# Nanobody variants against YbaB

The starting design was a 120-residue nanobody that sat on its target, the DNA-binding protein YbaB from Micromonosporaceae, using all three CDR loops. The structures and binding changes described here were predicted computationally, and none was observed in an experiment.

Target sequence: MVNAFEATRARILEAGDAMAQLRVTRHSDDRLIEVTIGPDREVLDLHIADSALRRGDGRAIAQAVLSLIAEAQAEFSRTAQAEYQRITGLTVDPAALDGRDGPAALGRLSREMFGG

Starting nanobody: EVQLVESGGGLVQPGGSLRLSCTTSTSVWLPIFMGWYRQAPGKQRELVASIDIEGDTDYADSMKGRFTISRDNARNTVFLEMNNLTTEDTAVYYCNAETLGPSFRLKDYWGQGTQVTVSS

Modelled complex:
């Protein structure tokens, strides 16, 4: 029989594996730039359409890329937090997920938050 | 930087009792799991007991009924009450804490260990 401790631990390990596979892909409004973000704020892929390059404004492209990366990283954080909570039933403080290595401040953990 | 500080080890007679404590020193304020492992000479490190942030516990089968784990979240401290000790309980006891890193994976932290010796 799996006790409550073992069940919680199993879900936490499952969630960690799921987060390792999580990806968020966003594109610019004109769909000429696309970025994919993975765990630890990692930029996994960046695509810039040839038509964007032909405009010849490298500074504008660079700023659009930076803005898109920031938006995608924010979306990753929200998606990861929601998915982690769905799998484990635990609420994680968003500040603890700012990409720094090491123990982060954790929100209060409670079974009551999951409707018992 | 996370540091775990154990105390309460020492020499005790068979049948005796000891209370181990372990306090986290820095930003590991509420580890998801805290626990105790032990390693006797020539043996592999083994789980003694673990307790999660809500107080649910996991004990190795041989420890049930003699050992009790508890935690004081306000003091960031985990305790192990060891009763009716035998020479087979002689080992180095290590505090362990597991917290959630930024990639949502558990990260282990270990103390330096405290010696428990059960001898007449």
């Amino acid at each position: 029989m799996v006790n409550a401790f073992e069940a919680t631990r199993a879900r936490i390990l499952e969630a960690g594996d799921a987060m390792a596979q999580l990806r968020v892909t966003r594109h610019s409004d004109d769909r000429l730039i696309e970025v994919t973000i993975g765990p630890d704020r990692e930029v996994l892929d960046l695509h810039i359409a040839d038509s964007a390059l032909r405009r010849g404004d490298g500074r504008a492209i660079a700023q659009a890329v930076l803005s898109l990366i920031a938006e995608a990283q924010a979306e990753f954080s929200r998606t990861a937090q929601a998915e982690y909570q769905r799998i484990t039933g635990l609420t994680v403080d968003p500040a603890a997920l700012d990409g720094r290595d090491g123990p982060a401040a954790l929100g209060r953990l409670s079974r009551e938050m999951f409707g018992g | 930087e996370v540091q775990l500080v154990e105390s309460g080890g020492g020499l005790v007679q068979p049948g005796g009792s000891l209370r181990l404590s372990c306090t986290t020193s820095t930003s590991v304020w509420l580890p998801i799991f805290m626990g105790w492992y032990r390693q006797a000479p020539g043996k592999q490190r083994e789980l003694v007991a673990s307790i999660d942030i809500e107080g649910d516990t996991d004990y190795a089968d041989s420890m049930k009924g003699r050992f009790t784990i508890s935690r004081d979240n306000a003091r960031n401290t985990v305790f192990l009450e060891m009763n009716n000790l035998t020479t087979e309980d002689t080992a180095v006891y290590y505090c362990n804490a597991e917290t959630l890193g930024p990639s949502f994976r558990l990260k282990d932290y270990w103390g330096q260990g405290t010696q428990v010796t059960v001898s007449s």

Residues are numbered sequentially along each chain, not by an antibody scheme. Binder F33 in CDR1 and S50, D52, D56 and D58 in CDR2 surrounded target F5. In CDR3, binder E98 and R105 formed salt bridges with target R9 and D17, respectively, while binder L100 and F104 covered a hydrophobic patch around target Y84. Each mutant was made from the template, meaning the best design up to that point, and compared with it.

Mutant 1. The CDR2 swap S50R put a long, positive side chain in place of a serine that lay against target F5. It scored level with the template and was not kept. In a shifted pose, the arginine still met F5 and formed a salt bridge with target E6, but it also approached target R9, and binder V2 and Y109 left target P103. The repulsion and lost contacts may have offset the new bridge.

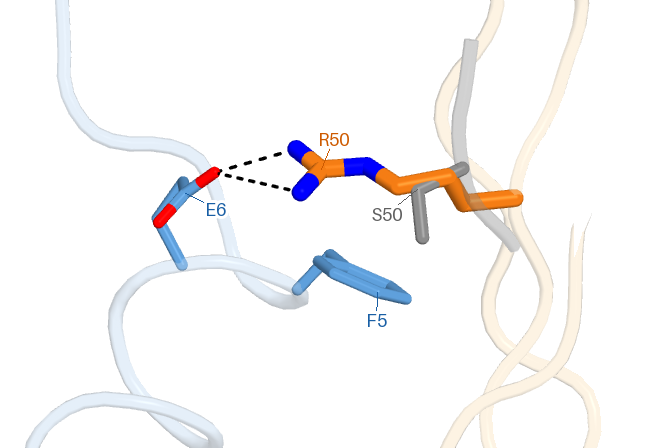
S50R beside target F5 and E6, with the old side chain in gray, the new one in orange and target residues in blue. Dashes in these pictures mark polar contacts in a single prediction; the text follows the consensus of the predictions, so the two can differ.

Mutant 2. Y109M replaced the CDR3 tyrosine that rested on target P103. The result was about even with the template, which stayed in place. The methionine found no lasting partner, and binder V2 also lost P103, suggesting that contact with this proline contributed little.

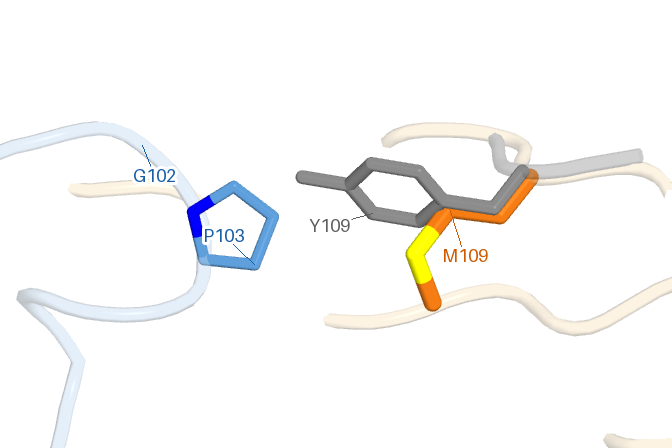
Y109M with target G102 and P103.

Mutant 3. F104L and L106F exchanged two CDR3 side chains. Binder F104 had sat among target M19, A80, Y84 and L97, and binder L106 against target I12. This mutant scored far below the template. It could not be placed reliably on the target, so its contacts were unknown, and this result alone could not separate the two swaps.

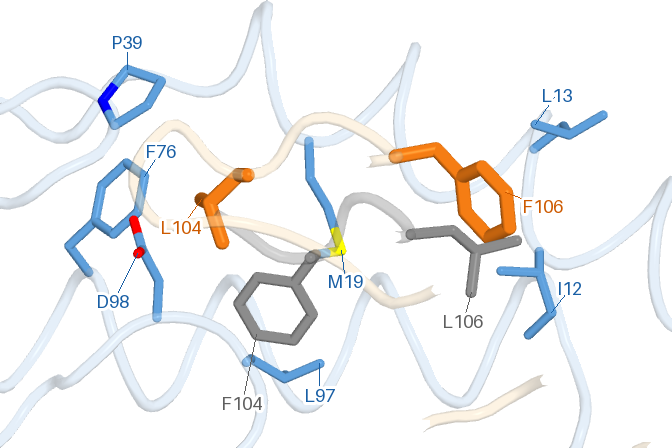
F104L and L106F with target I12, L13, M19, P39, F76, L97 and D98.

Mutant 4. E98Y substituted a neutral aromatic residue for the CDR3 glutamate that paired with target R9. The design fell far below the template. No dependable pose emerged, but tyrosine cannot form a salt bridge, so losing the charge pair was a plausible cause, as was the added bulk.

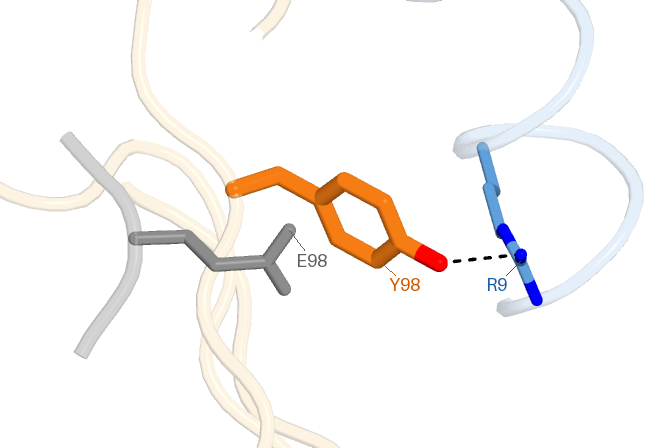
E98Y with target R9.

Mutant 5. L30A shortened a CDR1 leucine that only grazed target L106. Scoring about the same as the template, it was not carried forward. The alanine made no consistent contact, and the leucine had probably been too peripheral to be missed.

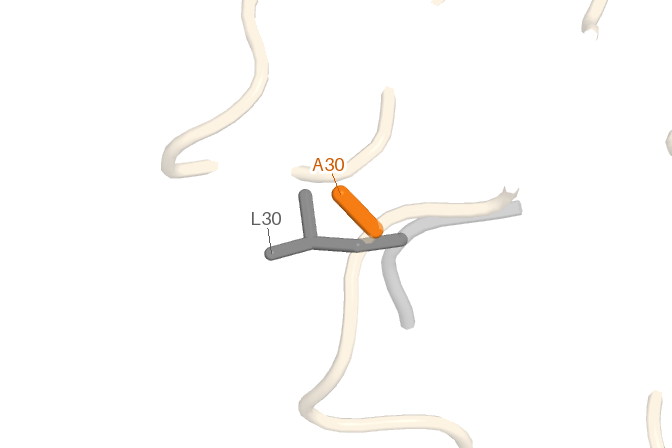
L30A, with no target residue near enough to be drawn.

Mutant 6. S50N placed an amide where the binder's serine met target F5. It scored on a par with the template, and the serine stayed. The asparagine preserved the F5 contact. Binder L100 traded target V92 for target L106, binder L106 gained target L13, and binder V2 and Y109 lost target P103. These changes appeared to balance out.

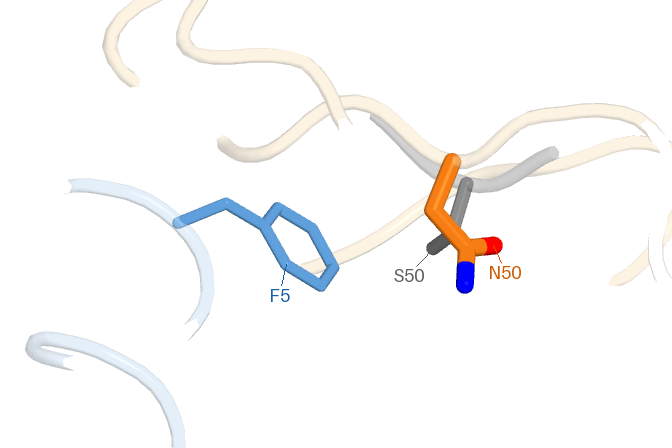
S50N with target F5.

Mutant 7. L106F alone enlarged the binder leucine that leaned on target I12. The mutant scored below the template. Its placement was uncertain, so a poor fit for the rigid ring was only a guess. Because mutant 3 had fallen further, F104L had probably added a penalty there.

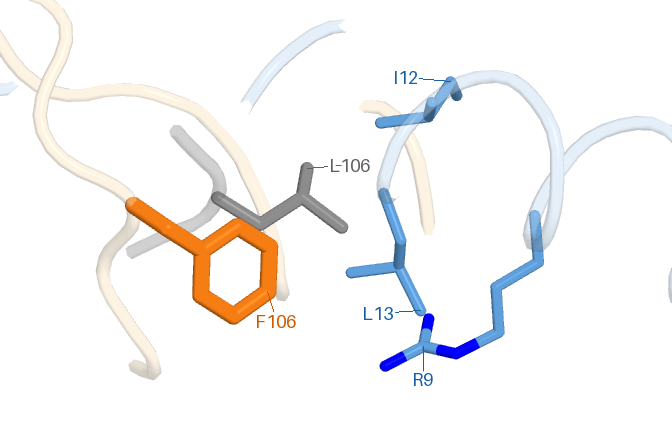
L106F laid onto the earlier design's pose, with target R9, I12 and L13.

Mutant 8. F104W enlarged the CDR3 ring that sat among target M19, A80, Y84 and L97. This one scored above the template and replaced it. The tryptophan retained those partners and also reached target Q81 and V92, while binder D58 no longer lay near the like charge of target E6. The broader indole likely covered the hydrophobic patch more fully, consistent with the apparent cost of the smaller leucine.

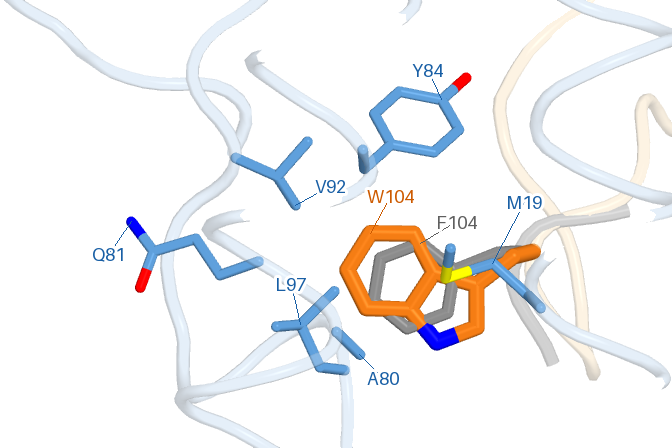
F104W with target M19, A80, Q81, Y84, V92 and L97.

Mutant 9. L30W introduced a large ring at the CDR1 leucine, which in the current template just brushed target L109. It scored neither clearly above nor below the template and was set aside. The tryptophan did settle against target S110 and F114, but the added contact brought no evident benefit. With alanine also tolerated, side-chain size seemed to matter little here.

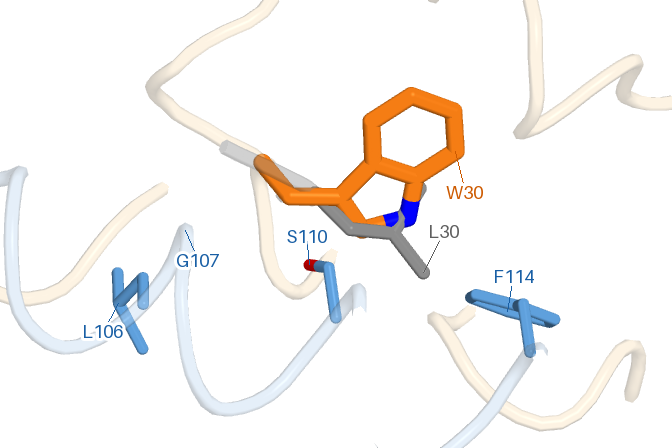
L30W with target L106, G107, S110 and F114.

Mutant 10. P102R replaced a CDR3 proline that had only glancing contact with target D40. It came out above the template and was carried forward with F104W. The pose shifted, and the arginine lay along target D40 and G99, forming a salt bridge with the aspartate. Binder L100 gained target L97 and a backbone-to-backbone hydrogen bond with target D98, and binder W104 reached target P94, although binder S103 lost its hydrogen bonds to D40. Both the charge pairing and release of the proline's backbone constraint could have helped.

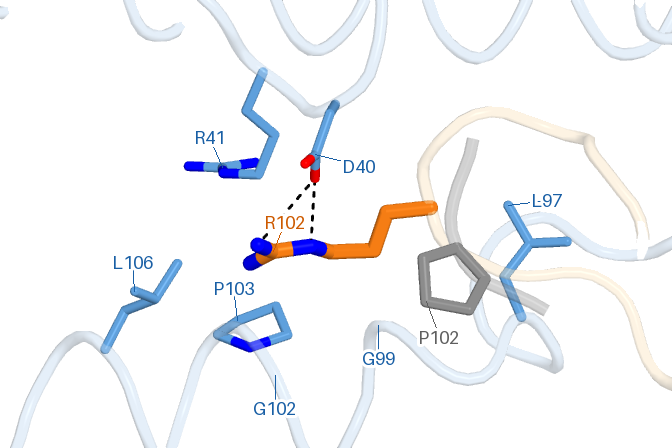
P102R with target D40, R41, L97, G99, G102, P103 and L106.

Mutant 11. F33W widened the CDR1 ring that lay across target F5, R9 and I12. The mutant landed far below the template. In a shifted pose, the tryptophan kept F5 and I12 but met target T8 instead of R9. Binder L106 picked up R9, and binder D56 lost target A4 and F5. The indole may have been too large for this spot, displacing the target helix from part of CDR2.

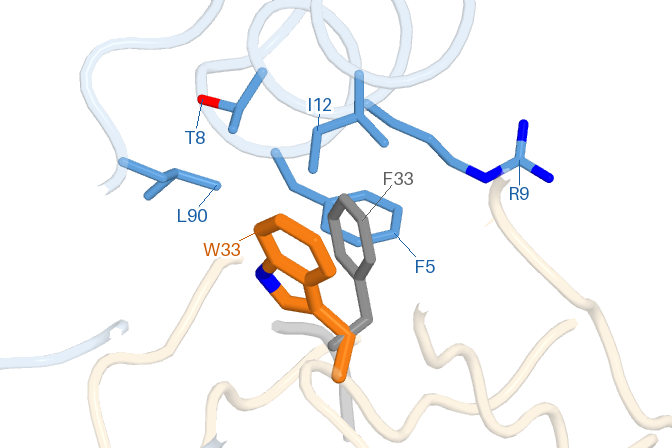
F33W with target F5, T8, R9, I12 and L90.

Mutant 12. I32N and R102T changed a CDR1 isoleucine that touched target I12 and the CDR3 arginine that met target D40 and G99. Together they scored below the template. The pose moved, with the asparagine still on I12 and hydrogen-bonded to target Y84, and the threonine against target R100. The D40 salt bridge was gone, and binder L100 lost target V92, L97 and D98. Those losses probably outweighed new contacts elsewhere, though neither swap was tested alone.

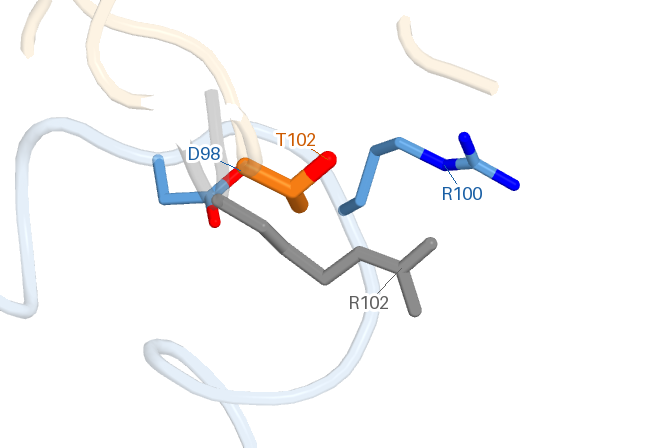
R102T with target D98 and R100, the old binder laid onto the new pose.

Mutant 13. F33H and R102K altered the binder ring spanning target F5, R9 and I12 and the arginine paired with target D40. The combination scored below the template. The nanobody adopted a different pose, in which the histidine had no stable partner and the lysine only skimmed target D40, F114 and G115. A more polar ring may have suited the helix poorly, or lysine may have been a poor substitute for arginine, but the effects could not be separated.

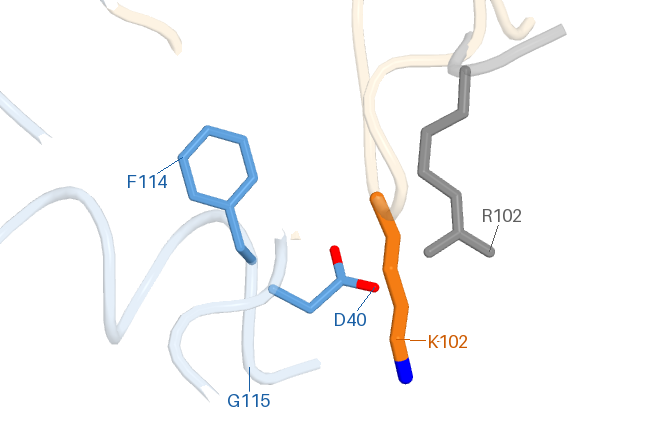
R102K with target D40, F114 and G115, the old binder laid onto the new pose.

Mutant 14. S50I put a hydrophobic side chain at the CDR2 serine next to target F5. It scored far below the template. The isoleucine still touched F5, but binder D56 lost target A4 and F5, as in mutant 11. Arginine and asparagine had been tolerated on an earlier template, so size alone was an unlikely cause. Isoleucine's branching next to the backbone, or its lack of a polar group, may have disturbed CDR2.

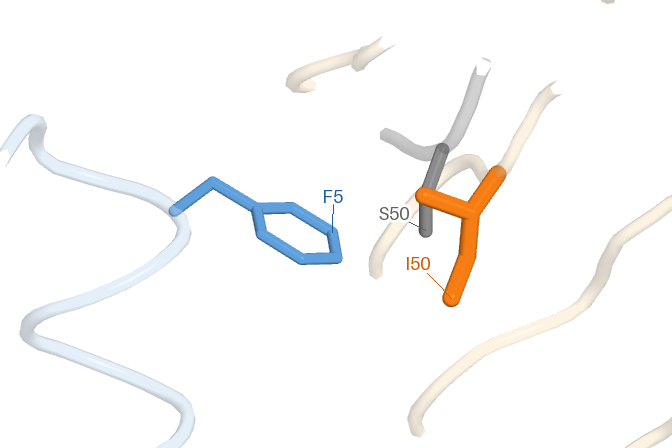
S50I with target F5.

Mutant 15. L106V trimmed the binder leucine resting on target I12. That put the design below the template. The valine hardly reached I12, and target D98 lost both its backbone hydrogen bond to binder L100 and a salt bridge with binder K107. Taken with L106F, this suggested that leucine's length and shape helped seat CDR3.

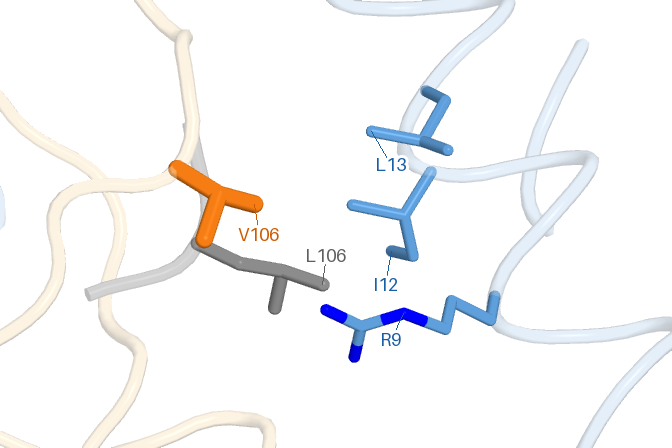
L106V with target R9, I12 and L13.

Mutant 16. D56G removed a CDR2 side chain that lay against target A4 and F5, and G101L added one at a CDR3 glycine in faint contact with target L97 and D98. The pair scored below the template. In a shifted pose, binder G56 merely grazed F5, and binder L101 only brushed target L97 and D101. Binder R102 gained target R41, but the bonds from binder L100 and K107 to target D98 were lost. Disruption in either loop could have been responsible.

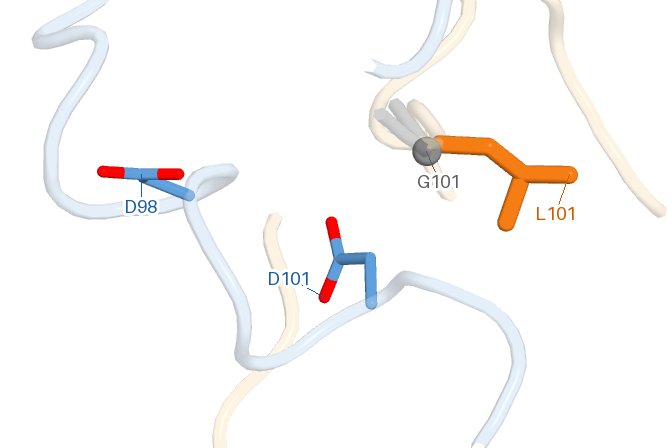
G101L with target D98 and D101.

Mutant 17. D52A and D108P replaced two binder aspartates, one in CDR2 against target F5 and one in CDR3 with no regular target partner. The mutant scored above the template, and both swaps were kept. The alanine stayed on F5, and the proline had no persistent contact. Binder V2 and the backbone of V28 engaged target R100, and binder E54 reached target L90. Alanine may have suited the aromatic neighbour better than a carboxylate, and proline may have steadied CDR3, but neither could be credited alone.

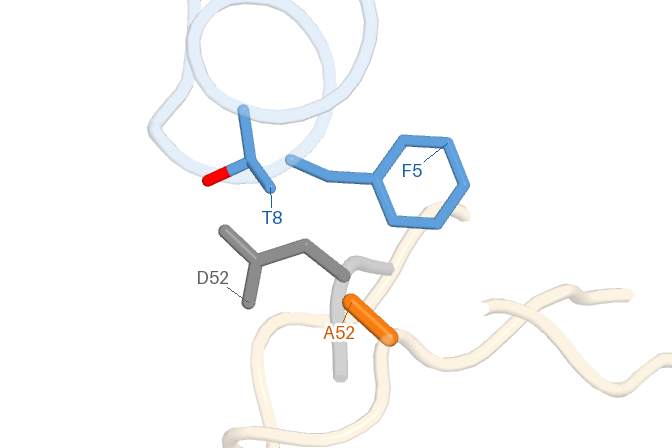
D52A with target F5 and T8.

The best design overall was mutant 17, which carried D52A, P102R, F104W and D108P. It scored far above the starting design, and its interface was predicted with confidence.

Final nanobody: EVQLVESGGGLVQPGGSLRLSCTTSTSVWLPIFMGWYRQAPGKQRELVASIAIEGDTDYADSMKGRFTISRDNARNTVFLEMNNLTTEDTAVYYCNAETLGRSWRLKPYWGQGTQVTVSS

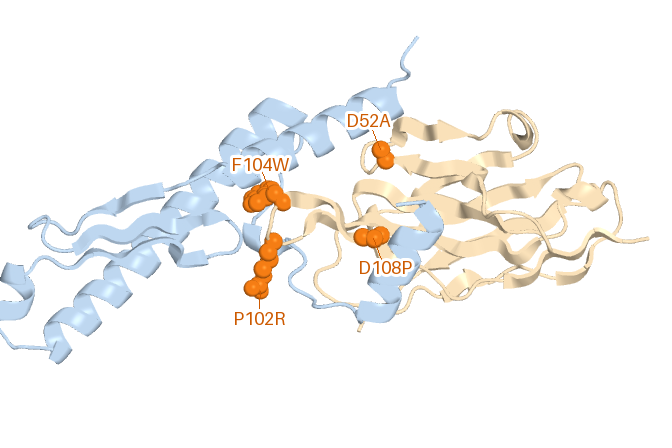
The whole final complex, with the target in pale blue, the binder in pale orange and side chains that differ from the start as orange spheres.

The predictions favored a binder anchored by CDR3. Tryptophan at binder position 104, alongside L100, covered the hydrophobic patch around target Y84, and leucine at binder position 106 suited target I12. Complementary charges surrounded these contacts, with binder E98, R105 and K107 facing target R9, D17 and D98, respectively. Arginine was preferred at binder position 102, beside target D40, although its salt bridge was not evident in the final model. The backbone bond from binder L100 to target D98 also looked worth preserving.

Around target F5, the predictions favored phenylalanine at binder position 33, a polar residue at 50 and an undisturbed D56, with alanine at 52 supported only in combination with proline at 108. Changes at binder positions 30 and 109 offered little. The binder swaps to avoid were tryptophan at 33, isoleucine at 50, tyrosine at 98, phenylalanine or valine at 106, and probably leucine at 104.